# Fitting a minibinder to a bacterial single-strand binding protein

How do you hold on to a surface that is both greasy and charged? Our target is a bacterial protein of the single-strand binding protein family, or possibly one domain of it, and at this site its strands carry nonpolar side chains among lysines and arginines. Covering the first can strand the second without water or a partner.

Here is the target: MIKLEGTVINTFRVDGGTNKKGEEYEARDKVQLLGSLELPNGQVKNELIDLTVEDSRIYDAFKNQLISISCGAMSVGRNVIFYVRKGAKPVLADPL

And here is our 64-residue starting binder: GVTINAKDMSFDELADALKKAVDDGYDIIIVDYGDKNSDDEIMDVLYAFYKATGPVDPKDIKIN

This is the structural model for those sequences.
Amino acid sequence: MIKLEGTVINTFRVDGGTNKKGEEYEARDKVQLLGSLELPNGQVKNELIDLTVEDSRIYDAFKNQLISISCGAMSVGRNVIFYVRKGAKPVLADPL
Amino acid sequence: GVTINAKDMSFDELADALKKAVDDGYDIIIVDYGDKNSDDEIMDVLYAFYKATGPVDPKDIKIN
């Protein structure tokens, strides 16, 4: 099971459309999480992760809060795309 | 996880395979194009994934 932890920074929707071959694809809701990695020297490296979600409006209530969310990952070529598992909901993750 | 061989799939076939993998609850989906992928091929997979994960989510909880 993959769980991603990060602070909700942004929610947005990517429009659907038609690809070059005339094939339609749907609009997608996204949530952007900010994760932090503490380096050995005490400095912090921030990383942004965009997740495809069922409904980004659920995450509006969690903006600027640390959450944990169950995800899947899709790998294609050199790319990895994270998505929220069907039916998963964000859970507040309190800092320890 | 599950590996989907996309090399010879049509767009609709790939979307169906991705939908099935997501519905089956796999945590990791590997789409295999071989050793090299052009930006166009990667975008085609991404668009098929969007089709597979798009409008069916609201209907997953309803009996039609």

All structures and binding effects you will meet are predictions, and they may be mistaken. In each round we mutate the running best and compare the result with it. Mutations always refer to the binder.

## The second helix and the loops

We begin with Asn37→Leu/Phe49→Leu, which ranks about the same as the start, so we keep neither. Loop residue 37 goes from grazing target Gly77 to resting on target Val76. In the second helix, Phe49 spans target Met74 and Tyr83, while leucine reaches only Met74 in a shifted pose. The two effects may cancel, or both may be small.

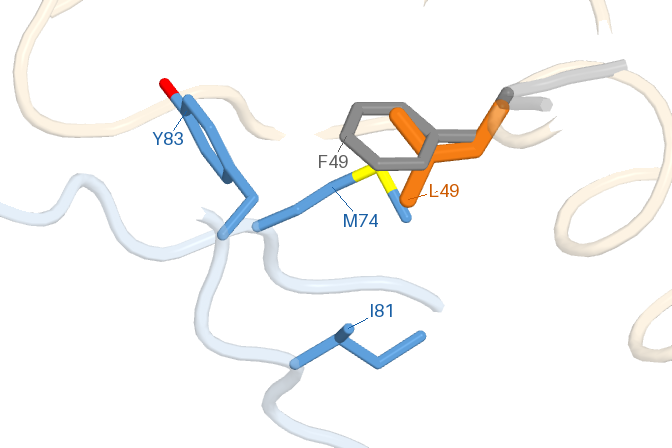
Phe49→Leu near target Met74, Ile81 and Tyr83, with the old side chain gray, the new one orange and the target's residues blue. Dashes in these pictures mark polar contacts in a single prediction; the text counts only contacts that most of the models share.

Round two, Phe11→Arg/Asp27→His, ranks lower and is dropped. Phe11, in the first helix, had touched target Glu23. Loop residue Asp27 had a salt bridge to target Arg85 and hydrogen bonds to the backbone of target Met1 and Ala73. Losing that negative charge is a plausible cause, but the variant cannot be placed reliably.

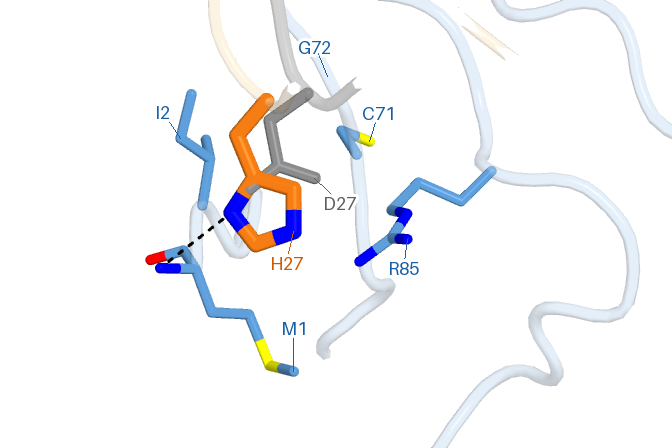
Asp27→His beside target Met1, Ile2 and Arg85.

Next comes Tyr33→Trp/Phe49→Pro, a large predicted loss, again without a trustworthy pose. Loop residue Tyr33 had leaned on target Val76. Proline lacks a backbone NH, so it may disrupt the helix as well as remove the ring from target Met74 and Tyr83. The starting design stays.

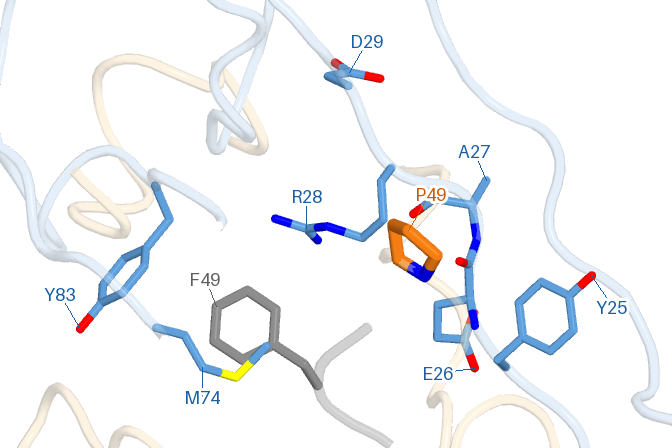
Phe49→Pro, laid onto the earlier design's pose, near target Arg28, Met74 and Tyr83.

With Tyr47→Trp/Pro55→Leu, the design ranks far higher and becomes the running best. Tryptophan offers a broader helix-borne ring to the same partners, target Asn19 and Tyr25. Loop residue 55 leaves target Glu26 for target Tyr83 and Lys86, whose ring and long carbon chain could suit leucine. The pose shifts too: binder Tyr26 and Tyr50 gain hydrogen bonds to target Arg85 and Glu26, while the first helix loses contacts. We cannot divide the credit.

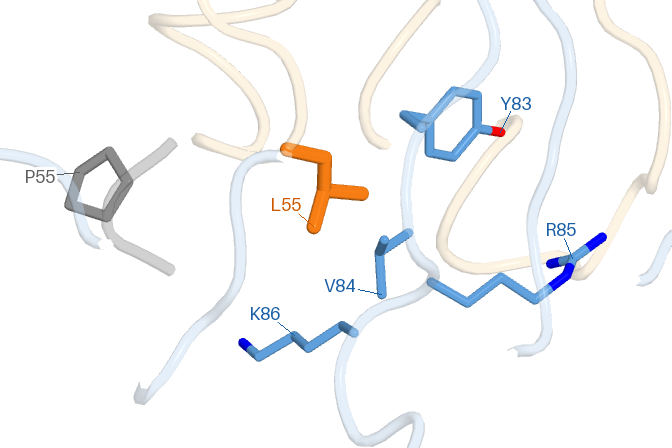
Pro55→Leu beside target Tyr83 and Lys86, with the old binder laid onto the new pose.

Round five is Asn37→Val alone, a predicted gain that we carry forward. Asparagine only brushed target Gly77, and valine only brushes target Val76 and Gly77. A small nonpolar group may be more comfortable here, but such faint contacts explain little.

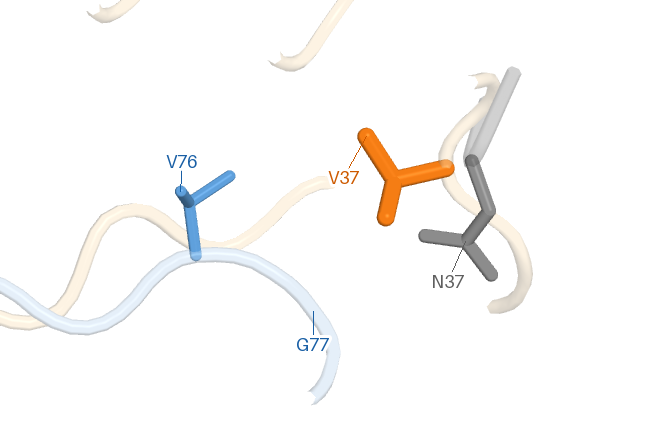
Asn37→Val next to target Val76 and Gly77.

## The edge strand and its neighbors

Now take Asp27→Tyr/Ile29→Tyr. It ranks far lower, and we set it aside. Ile29, in the binder's second strand, had paired its backbone with target Ala73 and Ser75 and laid its side chain on target Met74. Tyr29 hardly reaches Ser75, and binder Ile28 takes over the pairing, which suggests the strand has slipped. Tyr27 keeps a contact with target Ile2 but loses the aspartate's polar bonds.

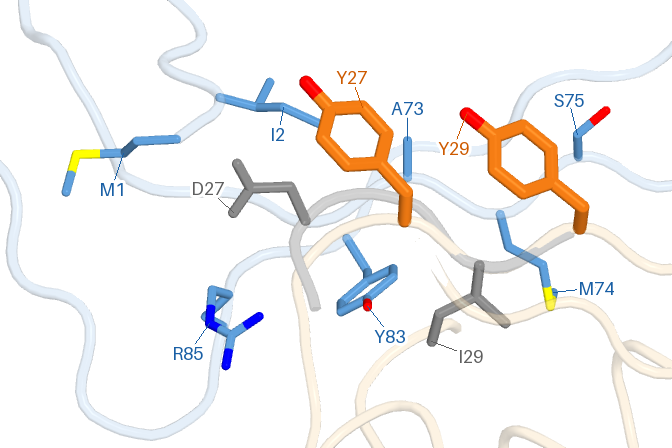
Asp27→Tyr/Ile29→Tyr among target Met1, Ile2, Ala73, Met74, Ser75 and Arg85.

Ile28→Glu/Tyr50→Lys gives a predicted loss and is not kept. Strand residue 28 skims target Ile2 and Ala73 either way. On the helix, Tyr50 had rested on target Tyr25 and hydrogen-bonded to the backbone of target Glu26. Lysine gives up both and brings a positive charge near target Arg28, so repulsion may contribute.

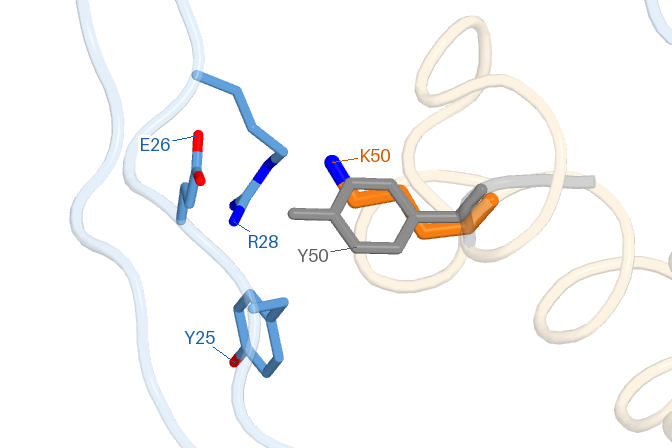
Tyr50→Lys near target Tyr25, Glu26 and Arg28.

In round eight, Asp27→Gln/Leu55→Asp falls far below the running best. Glutamine still pairs with target Ala73 and finds a hydrogen bond to the backbone of target Cys71, but it cannot form the salt bridge with target Arg85. Asp55 touches target Tyr83 and loses Lys86, despite their opposite charges. Either mutation could be responsible.

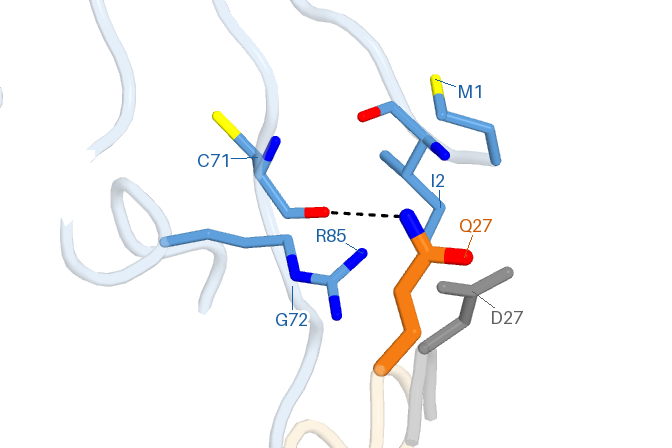
Asp27→Gln with target Met1, Ile2, Cys71 and Arg85.

For Val31→Glu/Phe49→Leu, the predicted loss is large, and the running best stands. Val31 had covered target Met74 and Val76 while pairing with target Ser75; glutamate holds no lasting contact. Leu49 retains both of phenylalanine's partners and was tolerated in round one. Suspicion therefore falls on putting a charge against a nonpolar patch.

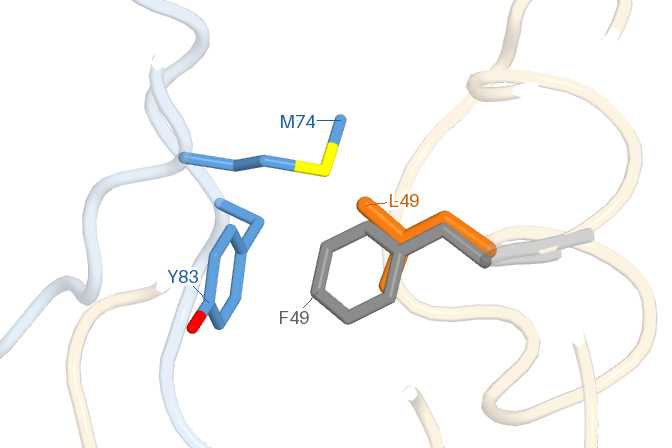
Phe49→Leu against target Met74 and Tyr83.

## The central patch and the tail

Val22→Leu/Phe49→Trp ranks far lower, so both are discarded. In the first helix, leucine makes fuller contact with target Tyr83 than valine did. Tryptophan keeps target Met74 and Tyr83, while binder Asp27 loses its packing against target Met1. Two larger side chains may crowd the patch, though the contacts do not establish that.

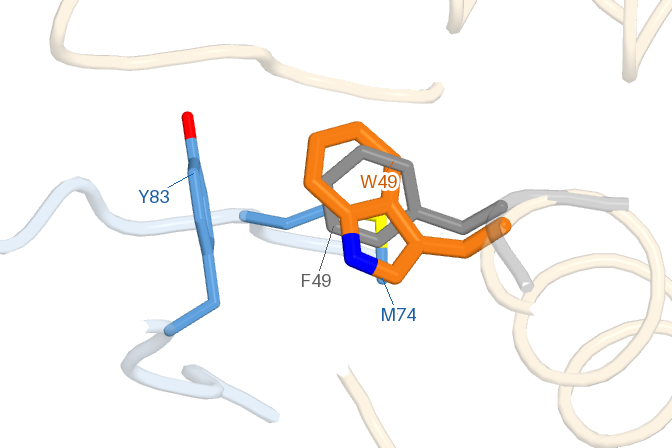
Phe49→Trp against target Met74 and Tyr83.

Round eleven, Leu46→Val/Ile63→Ser, leaves the ranking essentially unchanged and is not adopted. The shorter helix residue loosens its contact with target Ile81. In the tail, residue 63 loses a faint touch on target Asn79, and binder Asn64 loses its backbone hydrogen bond there. These contacts appear to carry little weight.

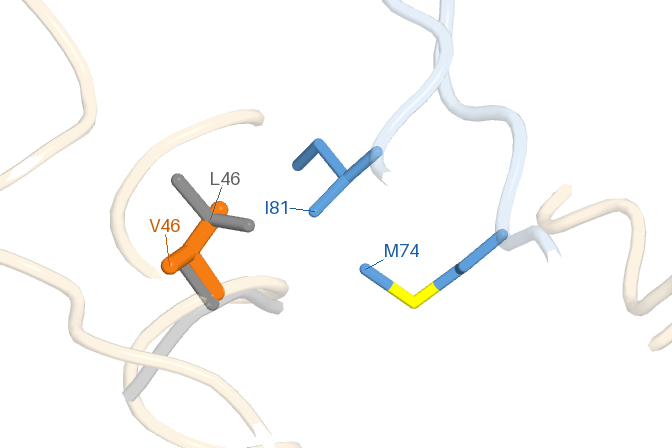
Leu46→Val near target Met74 and Ile81.

Then we try Asn64→Ser: neither a predicted gain nor a loss, so asparagine stays. The backbone hydrogen bond to target Asn79 fades to a glancing contact. Chain ends are often mobile, which may make this bond cheap to lose.

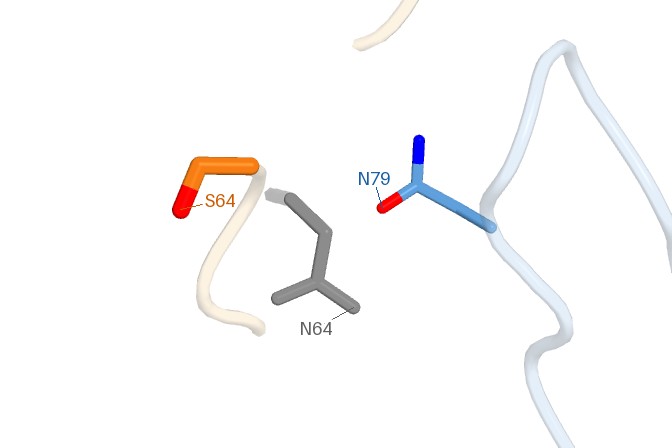
Asn64→Ser beside target Asn79.

Phe49→Asn, on its own, produces a large predicted loss and is left behind. The small amide scarcely meets target Met74 and loses Tyr83, and new contacts elsewhere do not compensate. Here we can blame one position, and the likely reason is that this patch needs nonpolar cover.

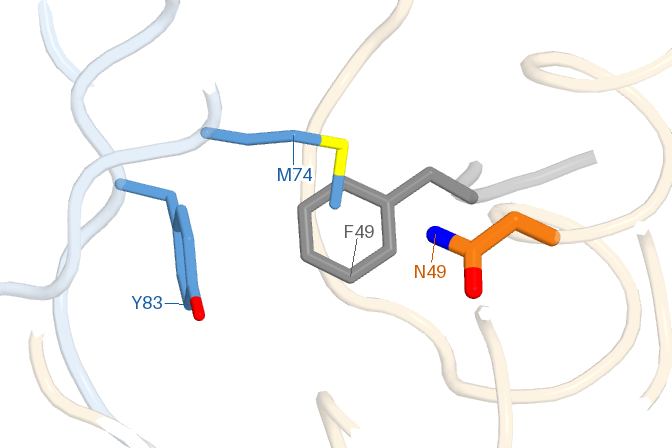
Phe49→Asn facing target Met74 and Tyr83.

## The loops and the faces they meet

Val45→Asp/Leu55→Met ranks far beneath the running best, with no dependable pose to inspect. Helix residue Val45 had sat on target Met74 and Val76, where a carboxylate would probably be costly to bury. Methionine seems a milder replacement for the leucine on target Tyr83 and Lys86, but we never see it alone.

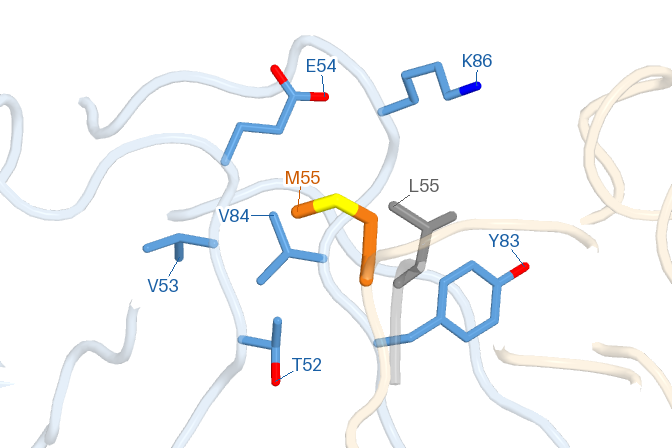
Leu55→Met near target Tyr83, Val84 and Lys86.

Lys59→Val/Ile61→Phe ranks higher, and we take it as the running best. Both lie in the closing loop. Valine keeps the contact with target Tyr25, adds target Arg28, and removes a positive charge from that neighborhood. Phenylalanine extends from target Ile81 to Asn79. Together they apparently outweigh a lost salt bridge between binder Asp60 and target Lys30.

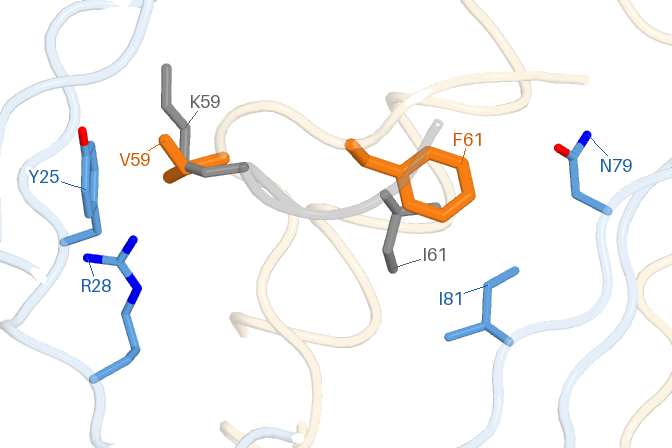
Lys59→Val/Ile61→Phe with target Tyr25, Arg28, Asn79 and Ile81.

Round sixteen brings Ile29→Glu/Asn64→Ser and a large predicted loss, so neither is retained. Ser64 hydrogen-bonds to target Asn79, and that mutation was neutral alone, which points to position 29. Glutamate loses target Met74 and the pairing with Ala73 and Ser75. Binder Ile28 moves onto Ala73 and Met74, echoing the slip in round six.

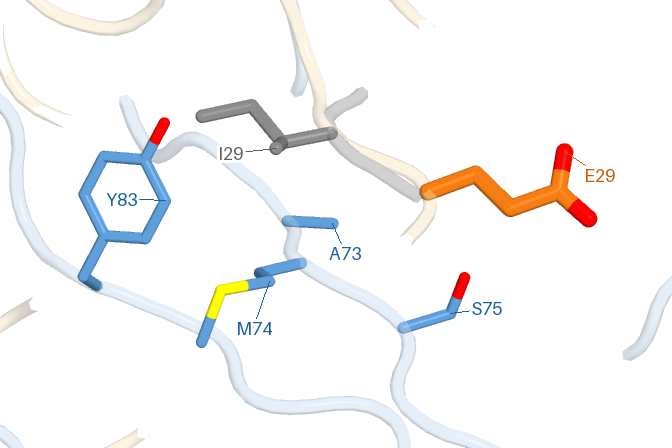
Ile29→Glu near target Ala73, Met74 and Ser75.

## The whole interface

The overall best comes from round fifteen and carries Asn37→Val/Tyr47→Trp/Pro55→Leu/Lys59→Val/Ile61→Phe. It ranks far higher than the start, and its interface is predicted with confidence.

Its sequence is: GVTINAKDMSFDELADALKKAVDDGYDIIIVDYGDKVSDDEIMDVLWAFYKATGLVDPVDFKIN

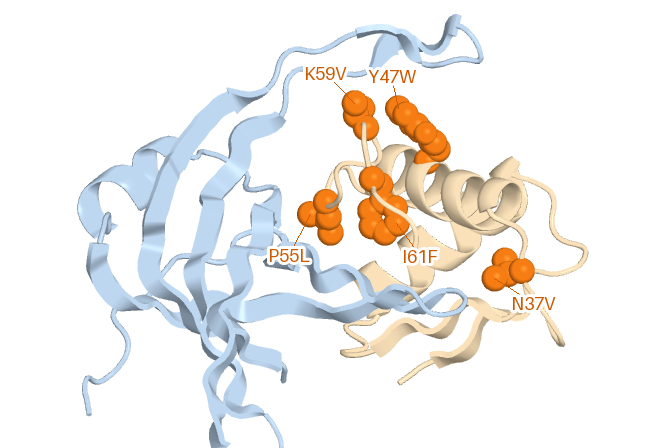
The final complex, target pale blue and binder pale orange, with side chains that differ from the start as orange spheres.

So what does this target want? The predictions favor a binder strand paired with target Ala73 and Ser75, and nonpolar cover for target Met74, Val76 and Tyr83 from binder Ile29, Val31, Val45 and Phe49. Position 49 has the most direct evidence, and the others come from paired mutations. Beside this core, the predictions favor Asp27 facing target Arg85 and a small nonpolar residue at 37.

Around the rim, they favor aromatics at binder positions 47 and 50 by target Tyr25, and nonpolar Leu55, Val59 and Phe61, again judged in pairs. Positions 46, 63 and 64 look forgiving. They argue against charged or small polar residues on the central patch, proline in the second helix, extra bulk in the core, and a positive charge near target Arg28.